# Editing a minibinder against a Bacteroidia HEAT repeat protein

The target was a HEAT repeat domain-containing protein from Bacteroidia, and the sequence used may represent only one domain of it. The binder was a minibinder of 67 residues.

Target sequence: MTKSDTNWEKELEEIRSADQSIYFAKLLDNNPEEIPLVIQAMQNVKATIAWRAGWVLDHFDRQNKSALLPYFRQLSEILLQTPHHGVQRHITRILCNAPASELEDGRLVDACFTWLLNPKTPVAVKANAMEIIGNLCAIYPELGQELKTVIQEGYENGTAAFKSRSQKILIKLYGKKIQPF

Starting binder: MKILSSKDRQRLVGFYFAYPKLKRGGFSKGEIREGLRKAYEKVFSKSDDPEFKKSLKELYDKYLKEI

Structure prediction before any mutation:
Amino acid sequence: MTKSDTNWEKELEEIRSADQSIYFAKLLDNNPEEIPLVIQAMQNVKATIAWRAGWVLDHFDRQNKSALLPYFRQLSEILLQTPHHGVQRHITRILCNAPASELEDGRLVDACFTWLLNPKTPVAVKANAMEIIGNLCAIYPELGQELKTVIQEGYENGTAAFKSRSQKILIKLYGKKIQPF
Amino acid sequence: MKILSSKDRQRLVGFYFAYPKLKRGGFSKGEIREGLRKAYEKVFSKSDDPEFKKSLKELYDKYLKEI
Repeated sequence: MTKSDTNWEKELEEIRSADQSIYFAKLLDNNPEEIPLVIQAMQNVKATIAWRAGWVLDHFDRQNKSALLPYFRQLSEILLQTPHHGVQRHITRILCNAPASELEDGRLVDACFTWLLNPKTPVAVKANAMEIIGNLCAIYPELGQELKTVIQEGYENGTAAFKSRSQKILIKLYGKKIQPF
Repeated sequence: MKILSSKDRQRLVGFYFAYPKLKRGGFSKGEIREGLRKAYEKVFSKSDDPEFKKSLKELYDKYLKEI
């Protein structure tokens, strides 16, 4: 085996709904040999194919959290190279479920902080980036102080979603909400 | 604490990860101290920011006491 019965480039280009993404995620349950092909599609030059591959994998991860364990470092490499916010959103959401040992990459941490500090980064990517750093803080508490500073810097002008996720992360780390700076 | 430059953040985070990896590696305490010293000196020499150097040294001293 190694050749896929699924033409992923064609199928991903035709996805229009969450139900279709969920269907393909269930296909991966029964055909795990297809996982590397969907991961490869996230590197497609066509942005729509790339982020839809991420969307399928995101749903698959929600259904089968341990099944992507062999791939977290590969997914991190794709995340660090991609220009596409859609791919960023889906990989960062997947990495929120990764064990901290799979997130021990200084480049990944730097990318997460860079996204948090950039006003143009979509809030979903910022929220996921916060959670990734927050998961590392359980092992590396010095990292938590920088996370708190970065959250504080962006808090006043942040969206409701940013503020809500920030509070959840800081409660998890410090047992209390951001009250005063 | 100030927001670090991208280069200094990557250096500091790399150092954060060095110590737990050494501890998990099955090394003797002496080997852990030597590995930590090498990681520290490599990072320390690459930055020109005195505040970063101070923070790095404080962290290094903390880790040495934990061994």

The site lay mainly on two helical stretches of the target, G106 to L117 and I139 to E153, with E104, D105 and Y140 in loops. It mixed acidic side chains, including D110, E142 and E146, with nonpolar ones such as V109, F113, L117, L143 and V150.

All structures and outcomes here were computed, and the verdicts on binding describe predicted interface quality that no experiment has checked. In each round a script made an edit to the incumbent, the best design up to that point, and the variant was compared with it. The starting binder, which served as the first incumbent, could not be placed on the target with confidence.

## Round 1: K62→R

The binder's K62, in helix 3, was replaced by arginine, which keeps the positive charge but spreads it over a broader group. With the starting pose uncertain, the lysine had no known partner on the target.

The variant's predicted binding paralleled the incumbent's, and the edit was set aside. Its pose was also uncertain, so this conservative swap revealed little about the position.

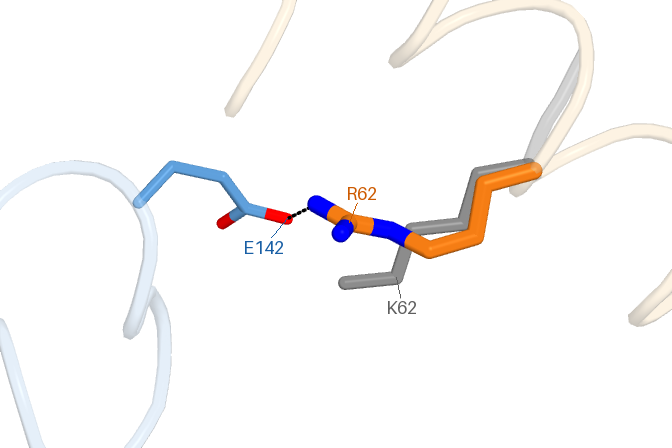
K62→R is shown near target E142, with the old side chain in gray, the new one in orange and the target's residues in blue. Dashes in these pictures mark polar contacts in a single prediction; the text counts only contacts that most of the models share.

## Round 2: R9→M

This edit exchanged R9, in the binder's helix 1, for methionine, a flexible side chain with no charge. No contacts could be assigned to the arginine in the starting design.

R9→M was predicted to reduce affinity and was dropped. The variant had no dependable placement either. Giving up a positive charge could be costly against so acidic a site, but there were no reliable contacts to support that reading.

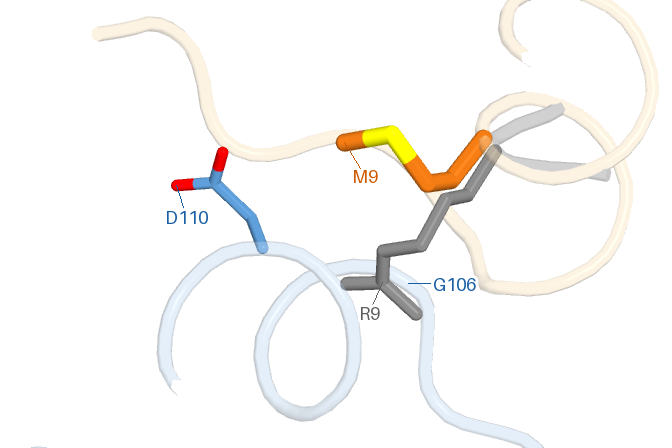
R9→M is shown with target G106 and D110, the old binder laid onto the new pose.

## Round 3: F17→L

Farther along helix 1, the binder's F17 became leucine, trading a flat aromatic ring for a smaller, branched hydrocarbon. What the ring touched was not established.

The variant was modelled to bind the target worse, so F17 stayed. The pose remained unresolved. Since both residues are hydrophobic, the result suggested that size or shape mattered here beyond being nonpolar.

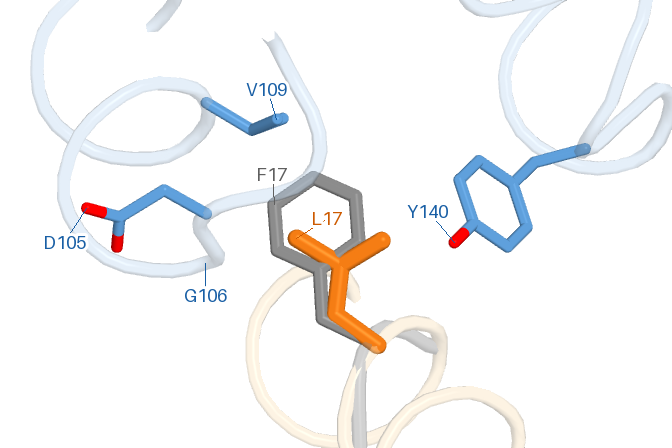
F17→L is shown with target D105, G106, V109 and Y140, the old binder laid onto the new pose.

## Round 4: R24→H

The binder's R24, late in helix 1 and with no defined target contacts, was changed to the shorter and mostly uncharged histidine.

The computed effect of R24→H on binding was neutral, and the incumbent stood. The variant still lacked a trustworthy pose, and nothing indicated that it needed a long, positive side chain at this position.

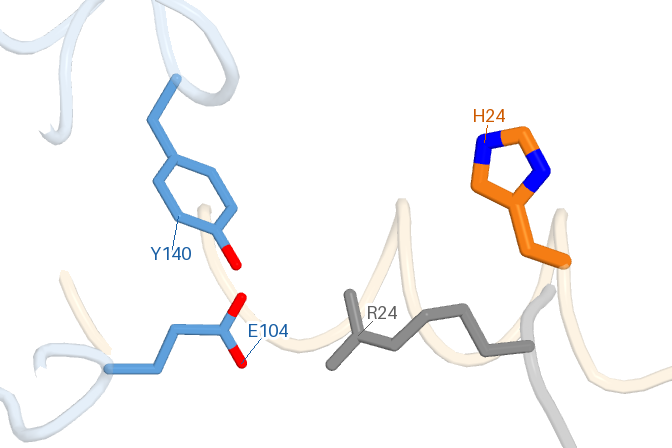
R24→H is shown with target E104 and Y140.

## Round 5: R9→K

The binder's R9, whose partners were still unknown, was this time replaced by lysine. Lysine retains the charge but ends in a compact amine instead of a flat guanidinium group.

With R9→K in the sequence, predicted affinity was lower, and the edit was discarded. No reliable pose emerged. As methionine and lysine had both fallen short, charge alone seemed insufficient. Arginine's reach and its ability to donate several hydrogen bonds to carboxylates offered a plausible explanation for both results.

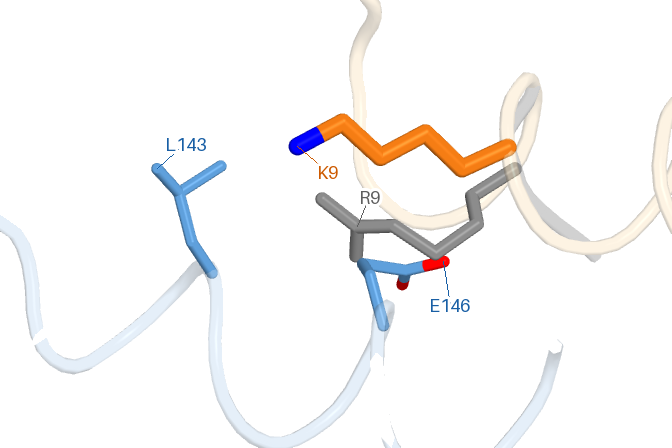
R9→K is shown with target L143 and E146, the old binder laid onto the new pose.

## Round 6: K21→L

Leucine took the place of K21 in the binder's helix 1, turning a charged position into a hydrophobic one. The lysine had no contacts that could be trusted.

In the prediction, the variant underperformed the incumbent, and K21 was retained. Its placement was again uncertain. Lysine may have suited the acidic surface better, though no specific interaction accounted for the loss.

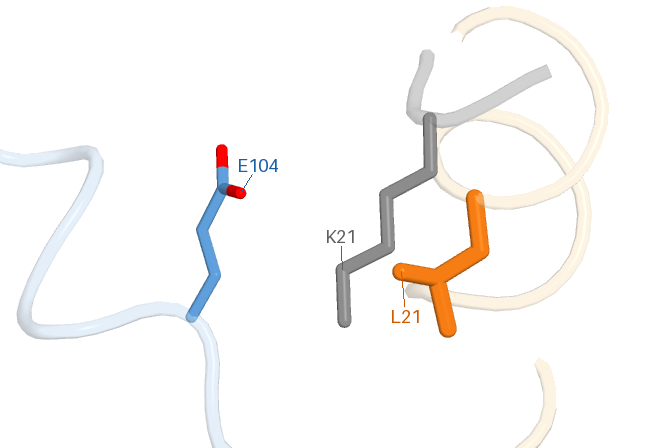
K21→L is shown with target E104.

## Round 7: I3→V

I3, in the loop at the binder's N terminus, was shortened by one carbon to valine, which is likewise branched and nonpolar. The isoleucine's contacts were undetermined.

I3→V was computed to be affinity-neutral and was not adopted. Because neither design had a settled pose, this was only weak evidence that valine could do the job of isoleucine.

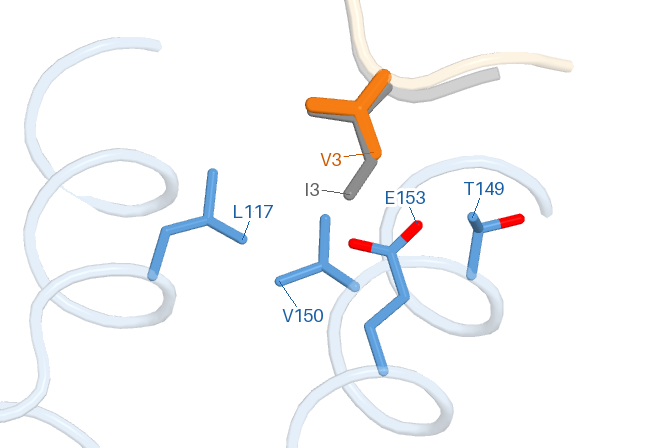
I3→V is shown with target L117, T149, V150 and E153.

## Round 8: L12→H

The binder's L12, in helix 1, was exchanged for histidine, putting a polar ring in place of a hydrocarbon side chain. The leucine had no identifiable target partner.

The variant was predicted to bind the target better and became the incumbent. The binder now had a pose from which contacts could be read, yet H12 itself made no consistent contact with the target. The benefit may have been indirect, perhaps through how helix 1 sat, and the contacts did not explain it.

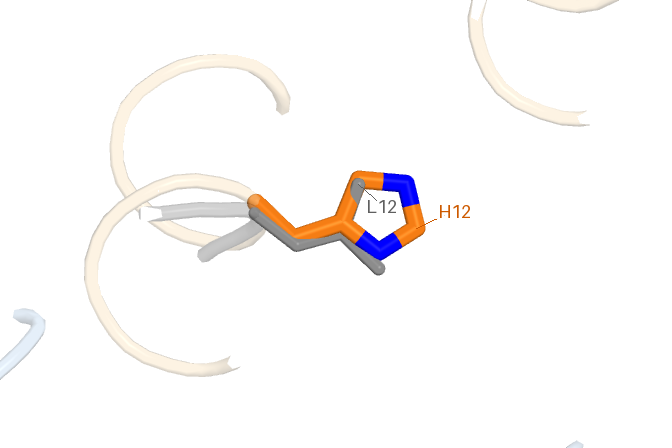
L12→H is shown with no target residue close enough to be drawn.

## Round 9: P20→N

On the L12→H design, P20 in helix 1 was changed to asparagine. The proline had rested against the ring of target Y140.

The predicted effect of P20→N on binding was strongly favorable, and the edit was carried forward. N20 still lay against Y140 and also formed a hydrogen bond with it, which proline's hydrocarbon side chain could not do. Proline also lacks the backbone NH used in helical hydrogen bonding, so its removal may have relaxed helix 1. Both effects could have contributed, and this edit did not separate them.

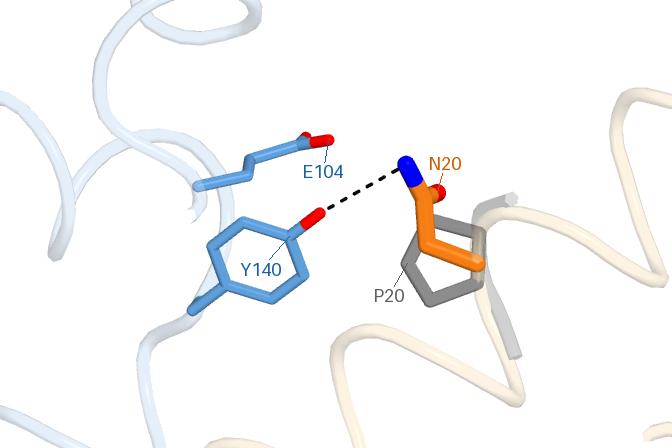
P20→N is shown with target E104 and Y140.

## Round 10: Y63→F

With L12→H/P20→N in place, the binder's Y63 in helix 3 became phenylalanine, keeping the ring and removing the hydroxyl. The tyrosine had been hydrogen-bonded to target E142.

Once Y63→F was in the sequence, predicted affinity was much lower, and the variant was rejected. F63 had no persistent target contact, and the changes reached well beyond it. The binder's M1 lost its backbone hydrogen bond to target T149, while L4 lost both its backbone hydrogen bond and its packing with target E146. Meanwhile, binder Q10 and V13 came against target R107 and G106, respectively, and binder H12 gained a hydrogen bond to target Y140.

This pattern suggested that the binder had shifted and its N terminus had loosened. In this background, the hydroxyl may have helped hold the overall pose.

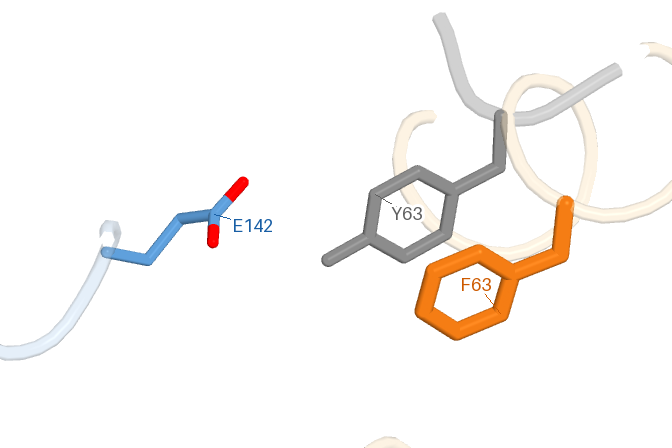
Y63→F is shown with target E142.

## Round 11: F17→V

The binder's F17 was replaced by the much smaller valine. In the incumbent, its ring reached from helix 1 to the target's loop residues E104, D105 and Y140.

The variant's modelled binding fell below the incumbent's, so phenylalanine was kept. V17 still touched E104 and Y140 but no longer reached D105. Binder Q10 picked up contact with target R107, and binder V13 with target G106, without making up the difference. Together with the earlier leucine result, this implied that a broad ring covered these loops better than a smaller aliphatic group.

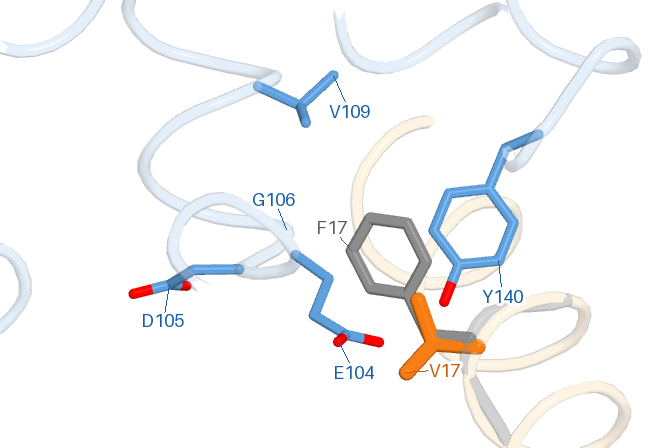
F17→V is shown with target E104, D105, G106, V109 and Y140.

## Round 12: F44→Y

This edit added a hydroxyl to F44, in the binder's helix 2. The phenylalanine had made no regular contact with the target.

F44→Y was predicted to be an affinity-neutral change, and the incumbent was unchanged. Y44 did not engage the target either, so the added hydroxyl presumably had nothing to offer the interface.

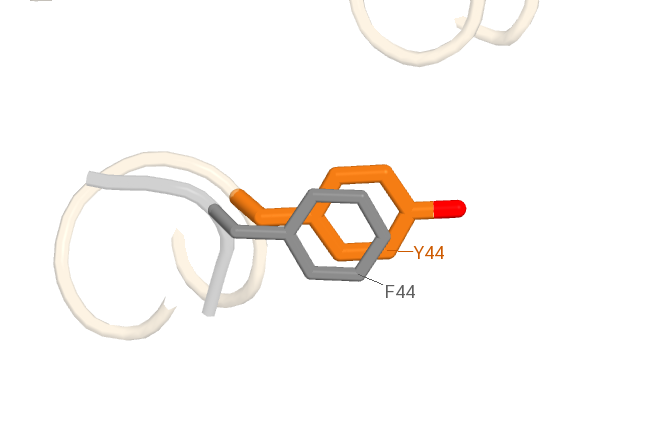
F44→Y is shown with no target residue close enough to be drawn.

## Round 13: Y16→L

Y16, in the binder's helix 1, was changed to the smaller, fully nonpolar leucine. The tyrosine had packed against target Y140, E142 and L143.

The variant was expected from the model to bind better, and it took over as the incumbent. L16 kept the same partners, and binder H12, one helical turn away, now packed against target E142. Leucine probably fitted the surface around L143 with less bulk, letting this part of the helix settle closer. It also favors helical structure, which may have helped.

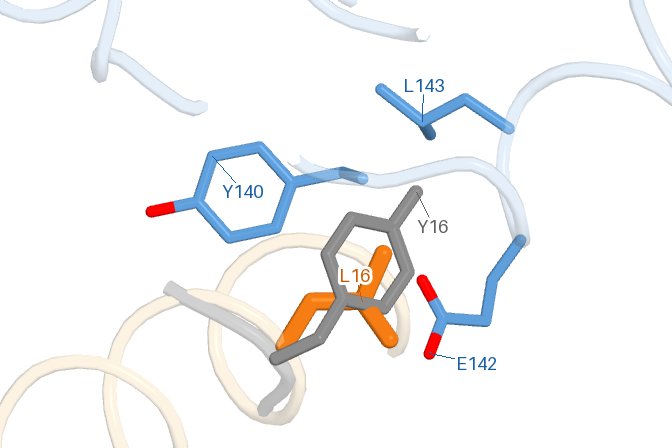
Y16→L is shown with target Y140, E142 and L143.

## Round 14: I3→E

On the L12→H/Y16→L/P20→N design, the binder's I3 was replaced by negatively charged glutamate. From the N-terminal loop, the isoleucine had nestled against target L117, T149 and V150.

The computed effect on binding was strongly detrimental, and the edit was dropped. E3 kept only the contact with L117. Its neighbor L4 lost its backbone hydrogen bond and packing with target E146, while binder Q10 gained contact with target R107. A carboxylate is costly to bury against a largely nonpolar patch, and target E146 and E153 nearby may have repelled it. The loop appeared to have lost its anchor.

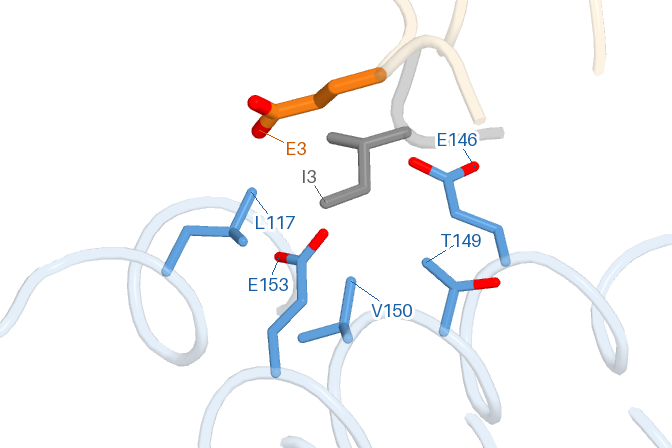
I3→E is shown with target L117, E146, T149, V150 and E153.

## Round 15: Y63→F

Y63→F was tried again, now on an incumbent that included L16. As before, the binder's Y63 had been hydrogen-bonded to target E142.

With the edit in this sequence, predicted affinity was about unchanged, and Y63 remained. F63 could not form the hydrogen bond, but this time it packed against E142, and the contacts elsewhere held. The backgrounds in rounds 10 and 15 differed only by Y16→L. A reasonable inference was that L16 steadied the pose enough to make the hydroxyl dispensable.

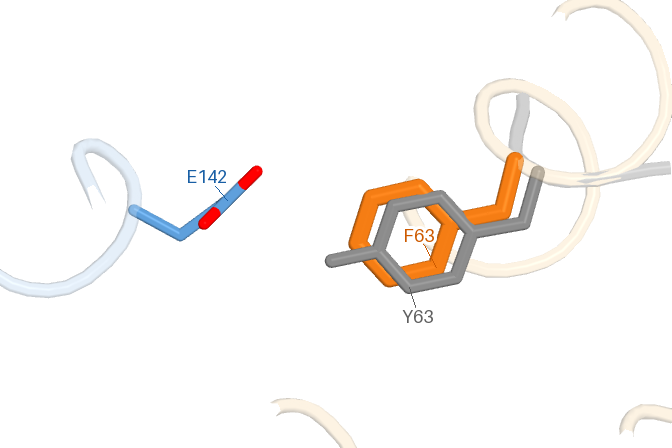
Y63→F is shown in the L16 background with target E142.

## Round 16: I3→Y

The binder's I3, still seated against target L117, T149 and V150, was exchanged for the larger, aromatic tyrosine.

The variant's predicted binding underperformed the incumbent's, and isoleucine was kept. Y3 touched the same target residues, but binder L4 lost its backbone hydrogen bond and packing with target E146, and binder R9 also stopped packing against E146. The ring probably occupied the patch at the price of pushing the loop out of position. A preference for a compact nonpolar residue would fit the valine, glutamate and tyrosine results alike.

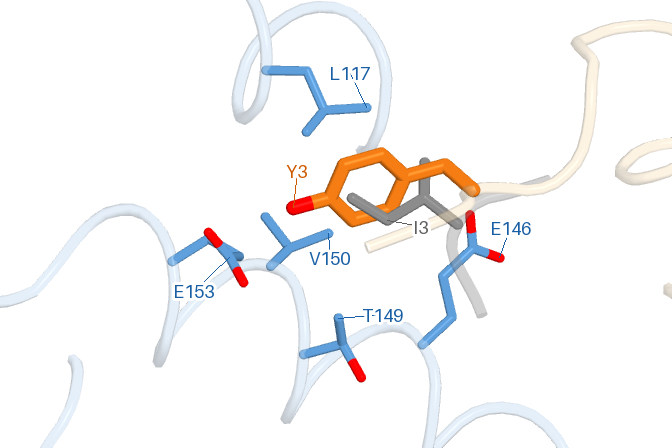
I3→Y is shown with target L117, E146, T149, V150 and E153.

## The resulting design

The best design overall carried L12→H/Y16→L/P20→N, all in helix 1. It was predicted to bind far better than the starting binder, and its interface was modelled with confidence.

Final binder: MKILSSKDRQRHVGFLFAYNKLKRGGFSKGEIREGLRKAYEKVFSKSDDPEFKKSLKELYDKYLKEI

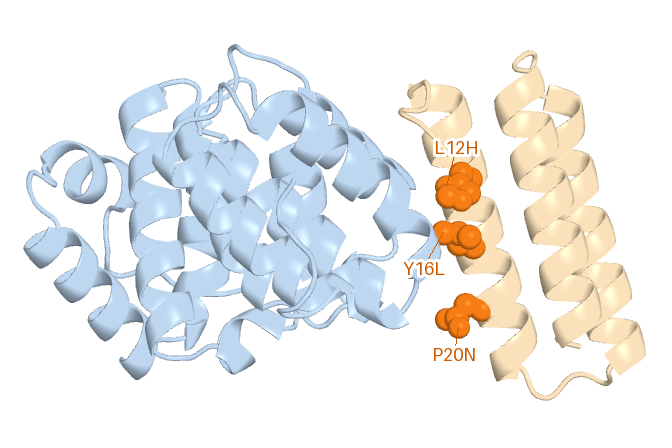
The whole final complex is shown with the target in pale blue, the binder in pale orange and the side chains that differ from the start as orange spheres.

## What this target wants from a binder

The predictions favored an interface carried by helix 1 and the loop before it. In that loop, they favored a compact hydrophobic residue at binder position 3, against target L117, T149 and V150, with the backbone of L4 positioned to hydrogen-bond to target E146.

In the middle of the site, they favored arginine at binder position 9. In the final model it formed salt bridges with target D110 and E146 and lay against F113. Binder S6 and Q10 also hydrogen-bonded to D110, and binder V13 packed on target V109 and L143, although those binder positions were never varied.

Around target Y140, the preferred binder residues were leucine at 16, the broad ring of phenylalanine at 17 and hydrogen-bonding asparagine at 20. Beside target E142, histidine was favored over leucine at 12, for reasons that stayed unclear. Tyrosine was the safer choice at 63, although phenylalanine matched it once L16 was present.

The predictions argued against an acidic or bulky side chain at binder position 3, methionine or lysine at 9, smaller aliphatic residues at 17, proline at 20 and, without a clear structural reason, leucine at 21. Above all, they disfavored edits that pulled the binder's N-terminal loop away from target E146, a loss shared by both of the steepest predicted drops.